Target, a HigA family addiction module antidote protein from the Vibrio harveyi group (possibly a single domain): MRSTKRKPCTVGEVLKLEFLEPLKISNADLAKAIGAHRNTVSNIINGKTALTSDLANKLAAALGNTPEFWLNIQHAVDVWDSKNTFEMTQKNIVPLVKLDSSMLAGGYALA

Starting binder, a 68-residue minibinder: SKREIVEEVMEEMKEELEELSEEERRELFRSAARNMNIPAYTEERARRLIRRFIRAYIDIYLAERENN

Predicted complex (target, then binder):
């Protein structure tokens, strides 16, 4: 399978499957370690909370890895999501930089 | 060593890495090695975490290239 068709794992999926479950860390344990409410951890796992630099730092400190680990995971998801939704977004927004039909009708040239 | 784990994982993924230039593969190695502070609870876990890091890198790279 070509890698461009693969949906990246989310921060929440990696957190749950690679750290919390194998290491027997409860949501409450992590929440206490990072100074957050237990619902915050649940929301991270379920993808309802955006990864911020502050959260990446806290996860890295609590779990013994690096903030870059988490930020790159999230960045891959964001890039994938953007590429899969851009056409629909583009259809619904009038460009502020729109030179094609106006320039042709007015006799302008881009080059 | 932990750097050896990164080398071994990259060799396992070599077909997926073929689209990266030699310089891009070197940068991936340096980035993954820098991130080997991932908790090394077991060698198996270190390998799994490095694979996820490398996968994220490839996914970013390919998404940037292939939708022109």
């Amino acid at each position: 399978m070509r890698s461009t068709k693969r949906k990246p794992c989310t921060v929440g999926e990696v957190l749950k499957l690679e750290f919390l479950e194998p290491l027997k860390i409860s949501n409450a344990d992590l929440a206490k370690a990072i100074g957050a409410h237990r619902n915050t951890v649940s929301n991270i796992i379920n993808g309802k909370t955006a990864l911020t630099s502050d959260l990446a730092n806290k996860l890295a400190a609590a779990l013994g890895n690096t903030p870059e680990f988490w930020l790159n995971i999230q960045h891959a998801v964001d890039v994938w999501d953007s590429k899969n939704t851009f056409e629909m977004t583009q259809k619904n927004i009038v460009p502020l930089v729109k030179l094609d039909s106006s320039m042709l009708a007015g006799g302008y040239a881009l080059a | 060593s932990k750097r050896e784990i990164v080398e071994e994982v990259m060799e396992e993924m070599k077909e997926e890495l073929e689209e990266l230039s030699e310089e891009e593969r070197r940068e991936l190695f340096r980035s993954a090695a820098r991130n080997m502070n991932i908790p090394a609870y077991t060698e198996e876990r270190a390998r799994r975490l490095i694979r996820r890091f490398i996968r994220a890198y490839i996914d970013i790279y390919l998404a940037e290239r292939e939708n022109n």

The target site comprised helical residues, including E18, F19, L23, E68, F69, N72, I73, H75 and A76, and loop residues such as N65 and T66. The binder approached it mainly through helix 3, with further contacts from helix 2 and the connecting loop. All structures and binding effects described here were computed, and none was measured. Each mutant was made from, and compared with, the best design so far, called the incumbent. Mutated positions are the binder's, and the residues they touched are the target's.

The first mutant changed N to D at position 35, in helix 2, where the asparagine hydrogen-bonded to target T66. The mutation was predicted to be deleterious. No reliable binding geometry emerged, but aspartate exchanges a hydrogen-bond donor for a negative charge, which may have been unwelcome near target E68.

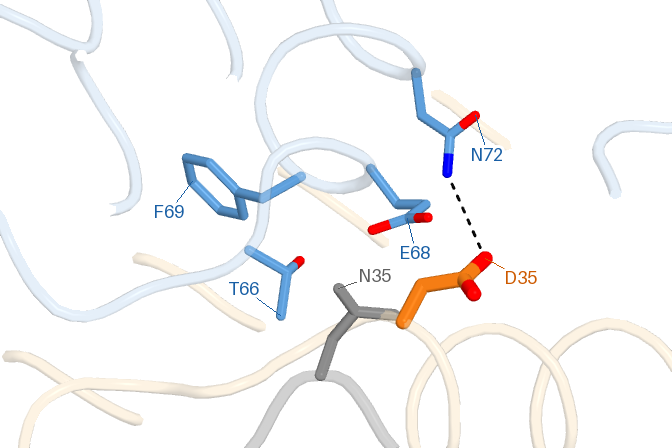
N to D at position 35 beside target T66, E68, F69 and N72, with the old side chain gray, the new one orange and target residues blue. Throughout, dashed lines are the polar contacts of just the one model drawn; the discussion ignores those that don't recur across predictions.

The next mutant combined N to D at position 35 with R to I at position 45 and R to L at position 52. Besides the N35 bond to T66, this involved two helix 3 arginines: R45 bonded to the backbone of target E18 and lay against L23, while R52 touched V14 and formed a salt bridge with E18. The combination was predicted to be harmful, and its placement was uncertain. Losing both arginines' bonds to E18 could have contributed, although the three effects were inseparable.

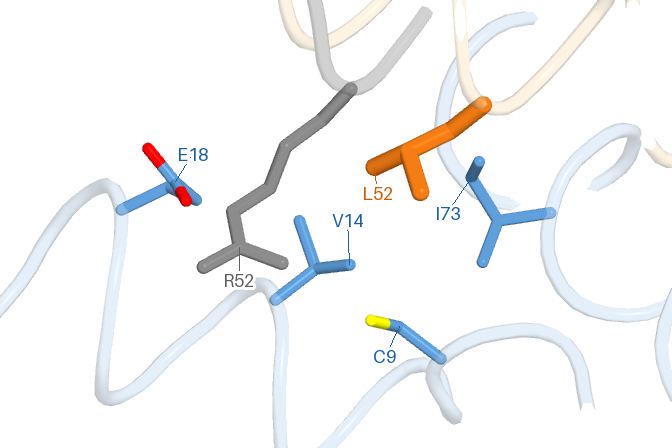
R to L at position 52, with target C9, V14, E18 and I73.

L to T at position 49 replaced a helix 3 leucine that rested on target E18, F19 and F69. A deleterious effect was predicted, with no dependable model of the complex. Threonine was probably too small and polar for a spot between two aromatic rings.

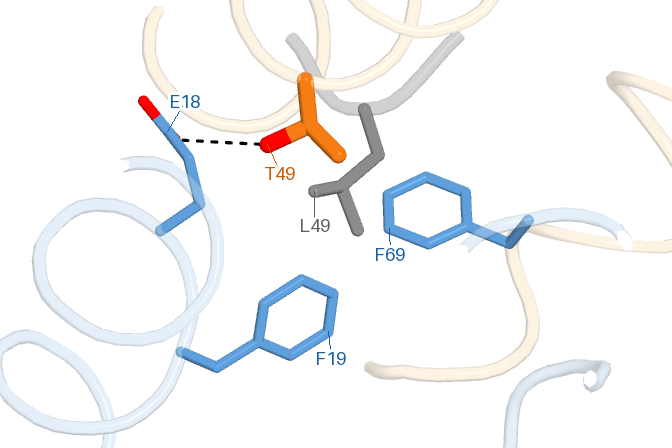
L to T at position 49, facing target E18, F19 and F69.

Another mutant carried E to N at position 16, L to A at position 49 and E to L at position 66. Neither glutamate, in helices 1 and 3 respectively, had a persistent target partner, whereas L49 met E18, F19 and F69. This set was predicted to be harmful and could not be docked convincingly. Lost nonpolar bulk at position 49 was the likeliest cause, though it was not isolated.

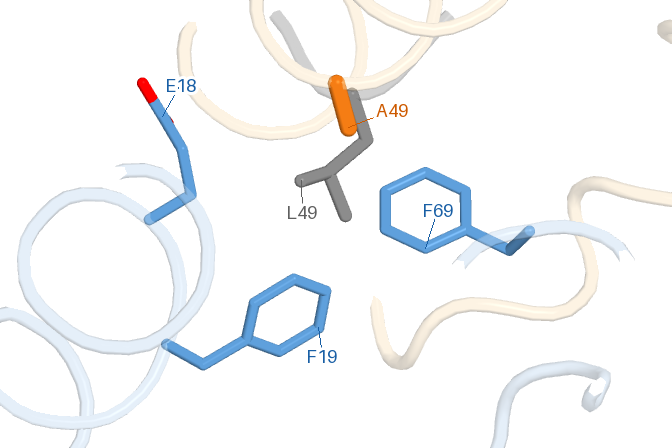
L to A at position 49, with target E18, F19 and F69.

E to Q at position 19, M to I at position 36 and R to Q at position 55 were then introduced together. Binder loop residues E19 and M36 made no consistent target contact, and R55, in helix 3, sat near the similarly charged target R6. The mutant was predicted to be beneficial and became the incumbent. I36 now lay against target F69, and neither glutamine engaged the target. Added hydrophobic contact, relief of repulsion, or both could have explained the gain.

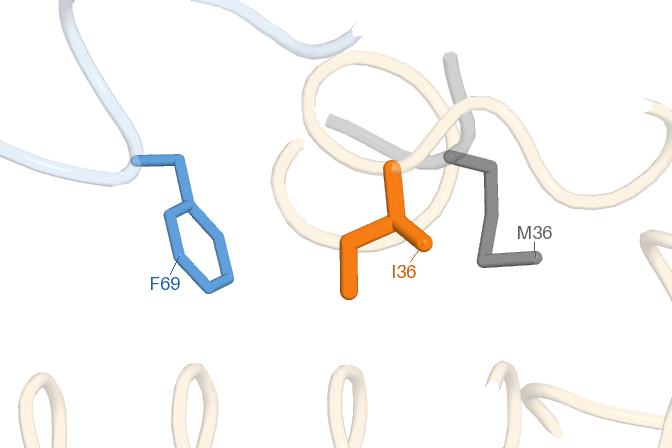
M to I at position 36, next to target F69.

The following mutant had Y to P at position 41, F to Y at position 53 and N to W at position 68. In the incumbent, loop residue Y41 touched target F19, F53 in helix 3 touched F69 and N72, and the terminal N68 had no regular partner. The prediction was that the mutations were jointly deleterious, and no trustworthy complex was obtained. Proline removed an aromatic contact and may have distorted the loop, but no single mutation could be blamed.

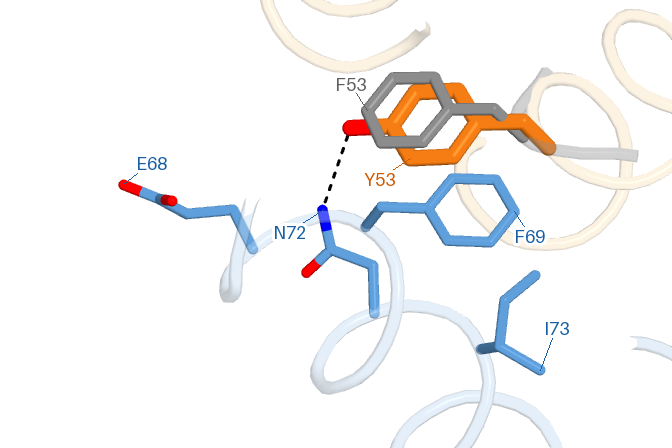
F to Y at position 53, among target E68, F69, N72 and I73.

L to I at position 49 altered the shape, but not the size, of the side chain contacting target E18, F19 and F69. It was predicted to be helpful and was carried forward. Isoleucine kept both phenylalanines and let go of E18. Elsewhere, binder N35 moved from target E68 toward N65, F69 and the T66 backbone, and binder I36 lost F69. Since threonine shares isoleucine's branching, the position appeared to need hydrophobic bulk, with shape refining the fit.

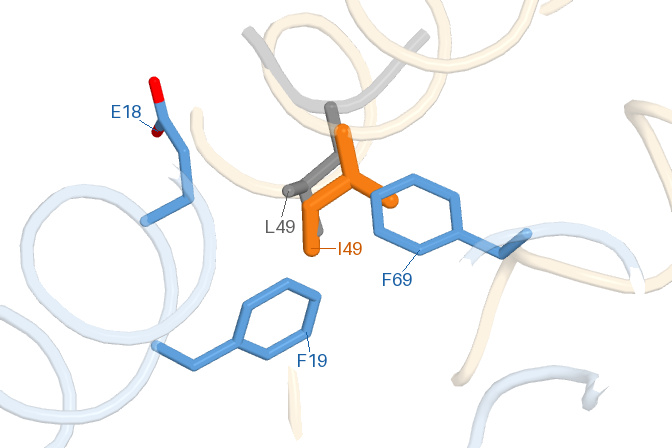
L to I at position 49, against target E18, F19 and F69.

Next came N to D at position 35, F to Y at position 53 and Q to S at position 55. N35 had touched target N65, T66 and F69 and bonded to T66, F53 had touched F69, and Q55 had been free. Together they were predicted to be strongly deleterious. D35 still bonded to T66 but lay near the negative E68, Y53 added a hydrogen bond to N72, and S55 only grazed R2. The binder shifted, losing bonds from its Y41 to the target backbone at L63 and G64, and from its R45 to that at E18. These losses and the repulsion may have outweighed the new contacts.

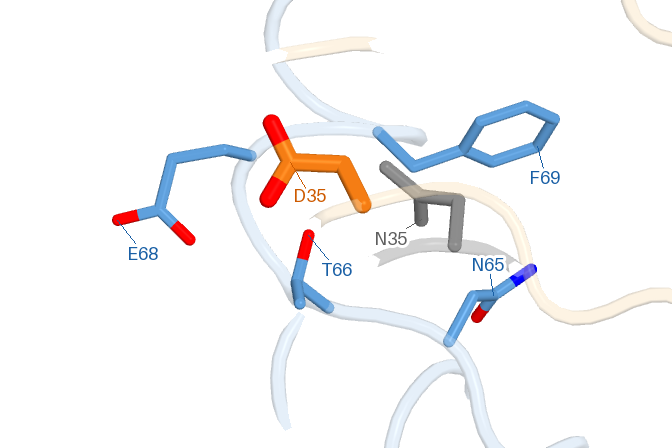
N to D at position 35, with target N65, T66, E68 and F69.

N to D at position 35 was also tested alone in this incumbent, where the asparagine bonded to both the side chain and backbone of target T66 and touched N65 and F69. It was predicted to be very harmful, leaving the binding mode unresolved. The amide seemed to matter in this setting, and aspartate may have accounted for much of the preceding result.

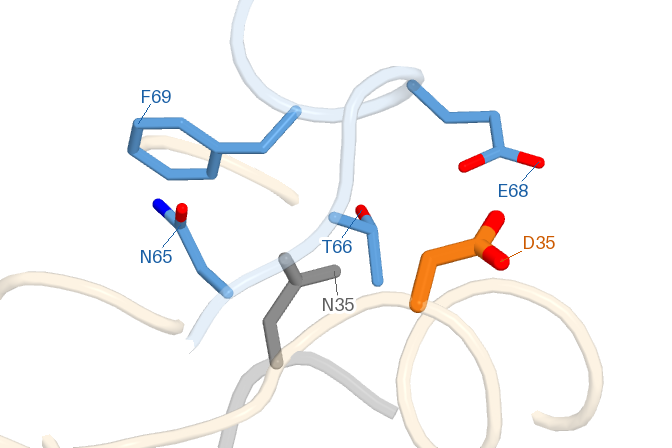
N to D at position 35, overlaid on the incumbent's pose, with target N65, T66, E68 and F69.

A to S at position 56 added a hydroxyl to a helix 3 residue lying against target N72 and I73. The effect was predicted to be deleterious. Serine kept both contacts, while binder R48 and R52 lost their packing against target E18, and R52 gained C9 and V14. The contacts offered no clear explanation, though a hydroxyl beside I73 may have been costly to bury.

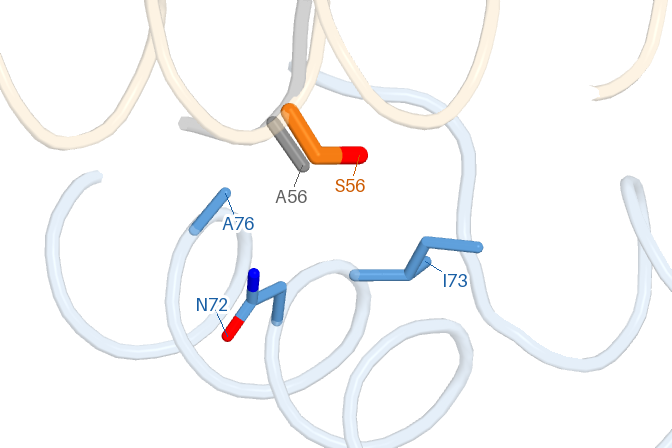
A to S at position 56, near target N72, I73 and A76.

A further mutant combined Q to D at position 55, A to L at position 56 and N to Y at position 68. Of the original residues, only A56 consistently touched the target, at N72 and I73. The mutant was predicted to be markedly harmful and found no credible placement. Leucine may have overfilled a space suited to alanine, although its companions could have contributed.

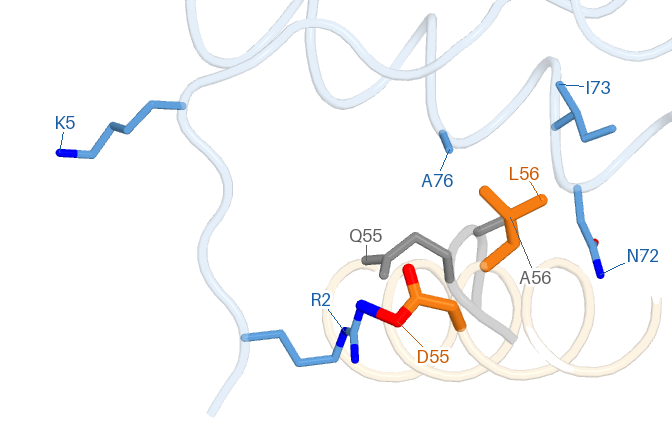
A to L at position 56 and Q to D at position 55, with target R2, K5, N72, I73 and A76.

I to S at position 60 shortened a helix 3 side chain spanning target N72, H75 and A76. A strongly deleterious effect was predicted. Serine hydrogen-bonded to H75 and still touched A76 but no longer reached N72, and binder N35 lost several contacts around target N65 and T66. The new bond apparently could not replace the nonpolar surface removed.

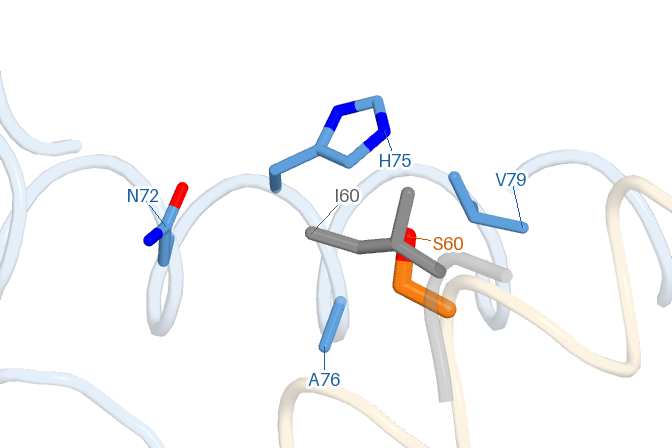
I to S at position 60, with target N72, H75, A76 and V79.

N to R at position 35, R to P at position 45 and F to G at position 53 were made together. N35 had engaged target N65, T66 and F69, R45 had met P22 and the E18 backbone, and F53 had rested on F69. This mutant was predicted to be highly harmful, and its position on the target remained uncertain. Proline and glycine both tend to destabilize helices, and glycine also removed an aromatic contact, so several causes were plausible.

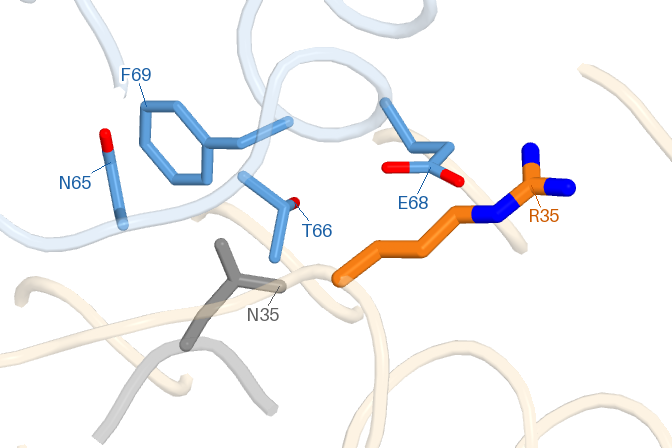
N to R at position 35, superposed on the incumbent's pose, with target N65, T66, E68 and F69.

F to Y at position 53 was then examined alone, at the ring that contacted target F69. It was predicted to be beneficial, and the mutant became the incumbent. Tyrosine retained F69 and both packed against and hydrogen-bonded to N72. The binder shifted, its R34 and N35 forming bonds with target E68 while its Y41 lost the bond to the L63 backbone. Adding a polar partner for N72 while keeping the ring probably helped, which suggested that the earlier tyrosine-containing mutants had suffered from their other mutations.

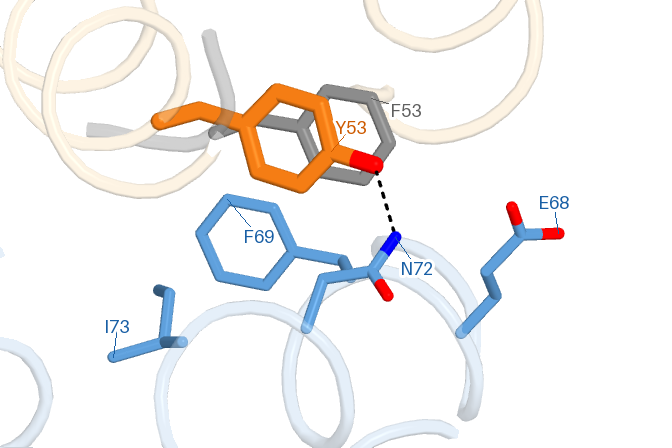
F to Y at position 53, beside target E68, F69, N72 and I73.

The next mutant carried N to D at position 35, R to I at position 45 and Y to L at position 57. N35 had bonded to target T66 and E68 and touched F69, R45 had met P22 and the E18 backbone, and Y57, in helix 3, had lacked a stable partner. The combination was predicted to be helpful and replaced the incumbent. I45 lay against P22 and L23, L57 reached N72, and binder Y41 gained contact with L23 and regained its bond to the L63 backbone. D35 held T66 but sat near E68, whose salt bridge with binder R34 was lost. Better packing may have outweighed an unfavorable aspartate, or the new setting may have accommodated it; no mutant separated these possibilities.

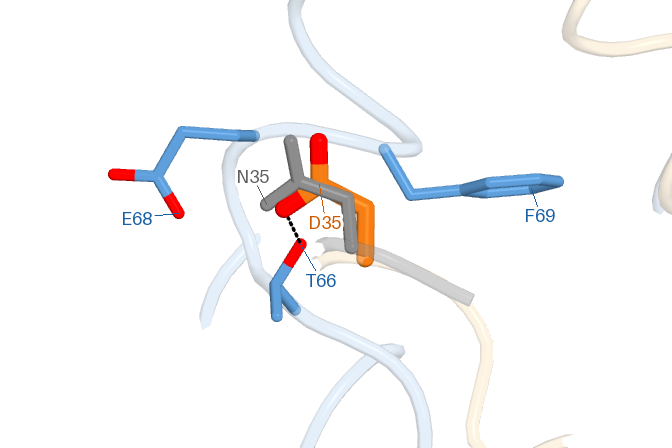
N to D at position 35, with target T66, E68 and F69.

I to M at position 58 changed a helix 3 residue with no lasting target contact. The mutation was predicted to be neutral, and the incumbent was kept. Methionine likewise found no partner, consistent with a position outside the interface.

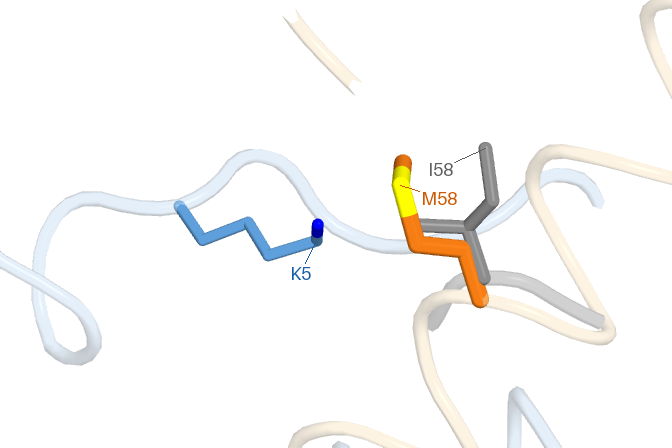
I to M at position 58, shown with target K5.

The best design overall carried Q19, D35, I36, I45, I49, Y53, Q55 and L57. It was predicted to be far better than the starting binder, and its interface was modelled with confidence.

Final binder: SKREIVEEVMEEMKEELEQLSEEERRELFRSAARDINIPAYTEEIARRIIRRYIQALIDIYLAERENN

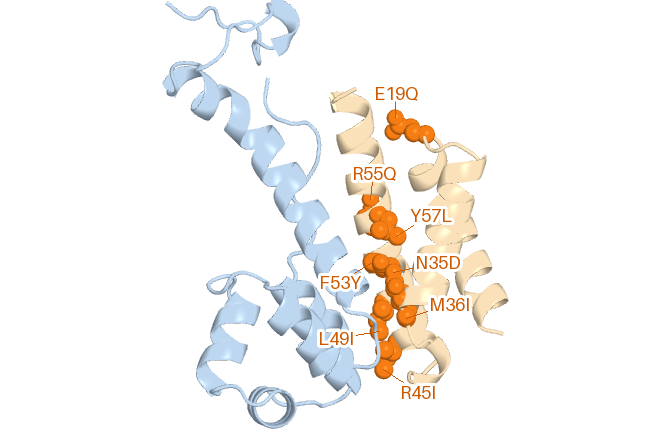
The whole final complex, with the target pale blue, the binder pale orange and side chains differing from the start as orange spheres.

The predictions favored a largely nonpolar face on binder helix 3: isoleucine at position 49 against target F19 and F69, tyrosine at 53 covering F69 and bonding to N72, alanine at 56 against I73, and a bulky hydrophobic residue at 60 over N72, H75 and A76. Binder I36 on target F69, I45 on P22 and L23, and L57 on N72 extended this surface, though each was introduced only in combination. Binder Y41 also covered target F19 and L23. Salt bridges completed the modelled interface, from binder R48 and R52 to target E18, D59 to K5, and E66 to K83.

The predictions disfavored small polar residues at binder positions 49, 56 and 60. Less directly, they argued against a large residue at 56, a positive charge at 55 near target R6, and proline or glycine at contact positions. Position 35 bonded to target T66, and asparagine was preferred to aspartate whenever the two were compared alone, so the aspartate beside target E68 in the best design was not evidence that the site favored a negative charge there.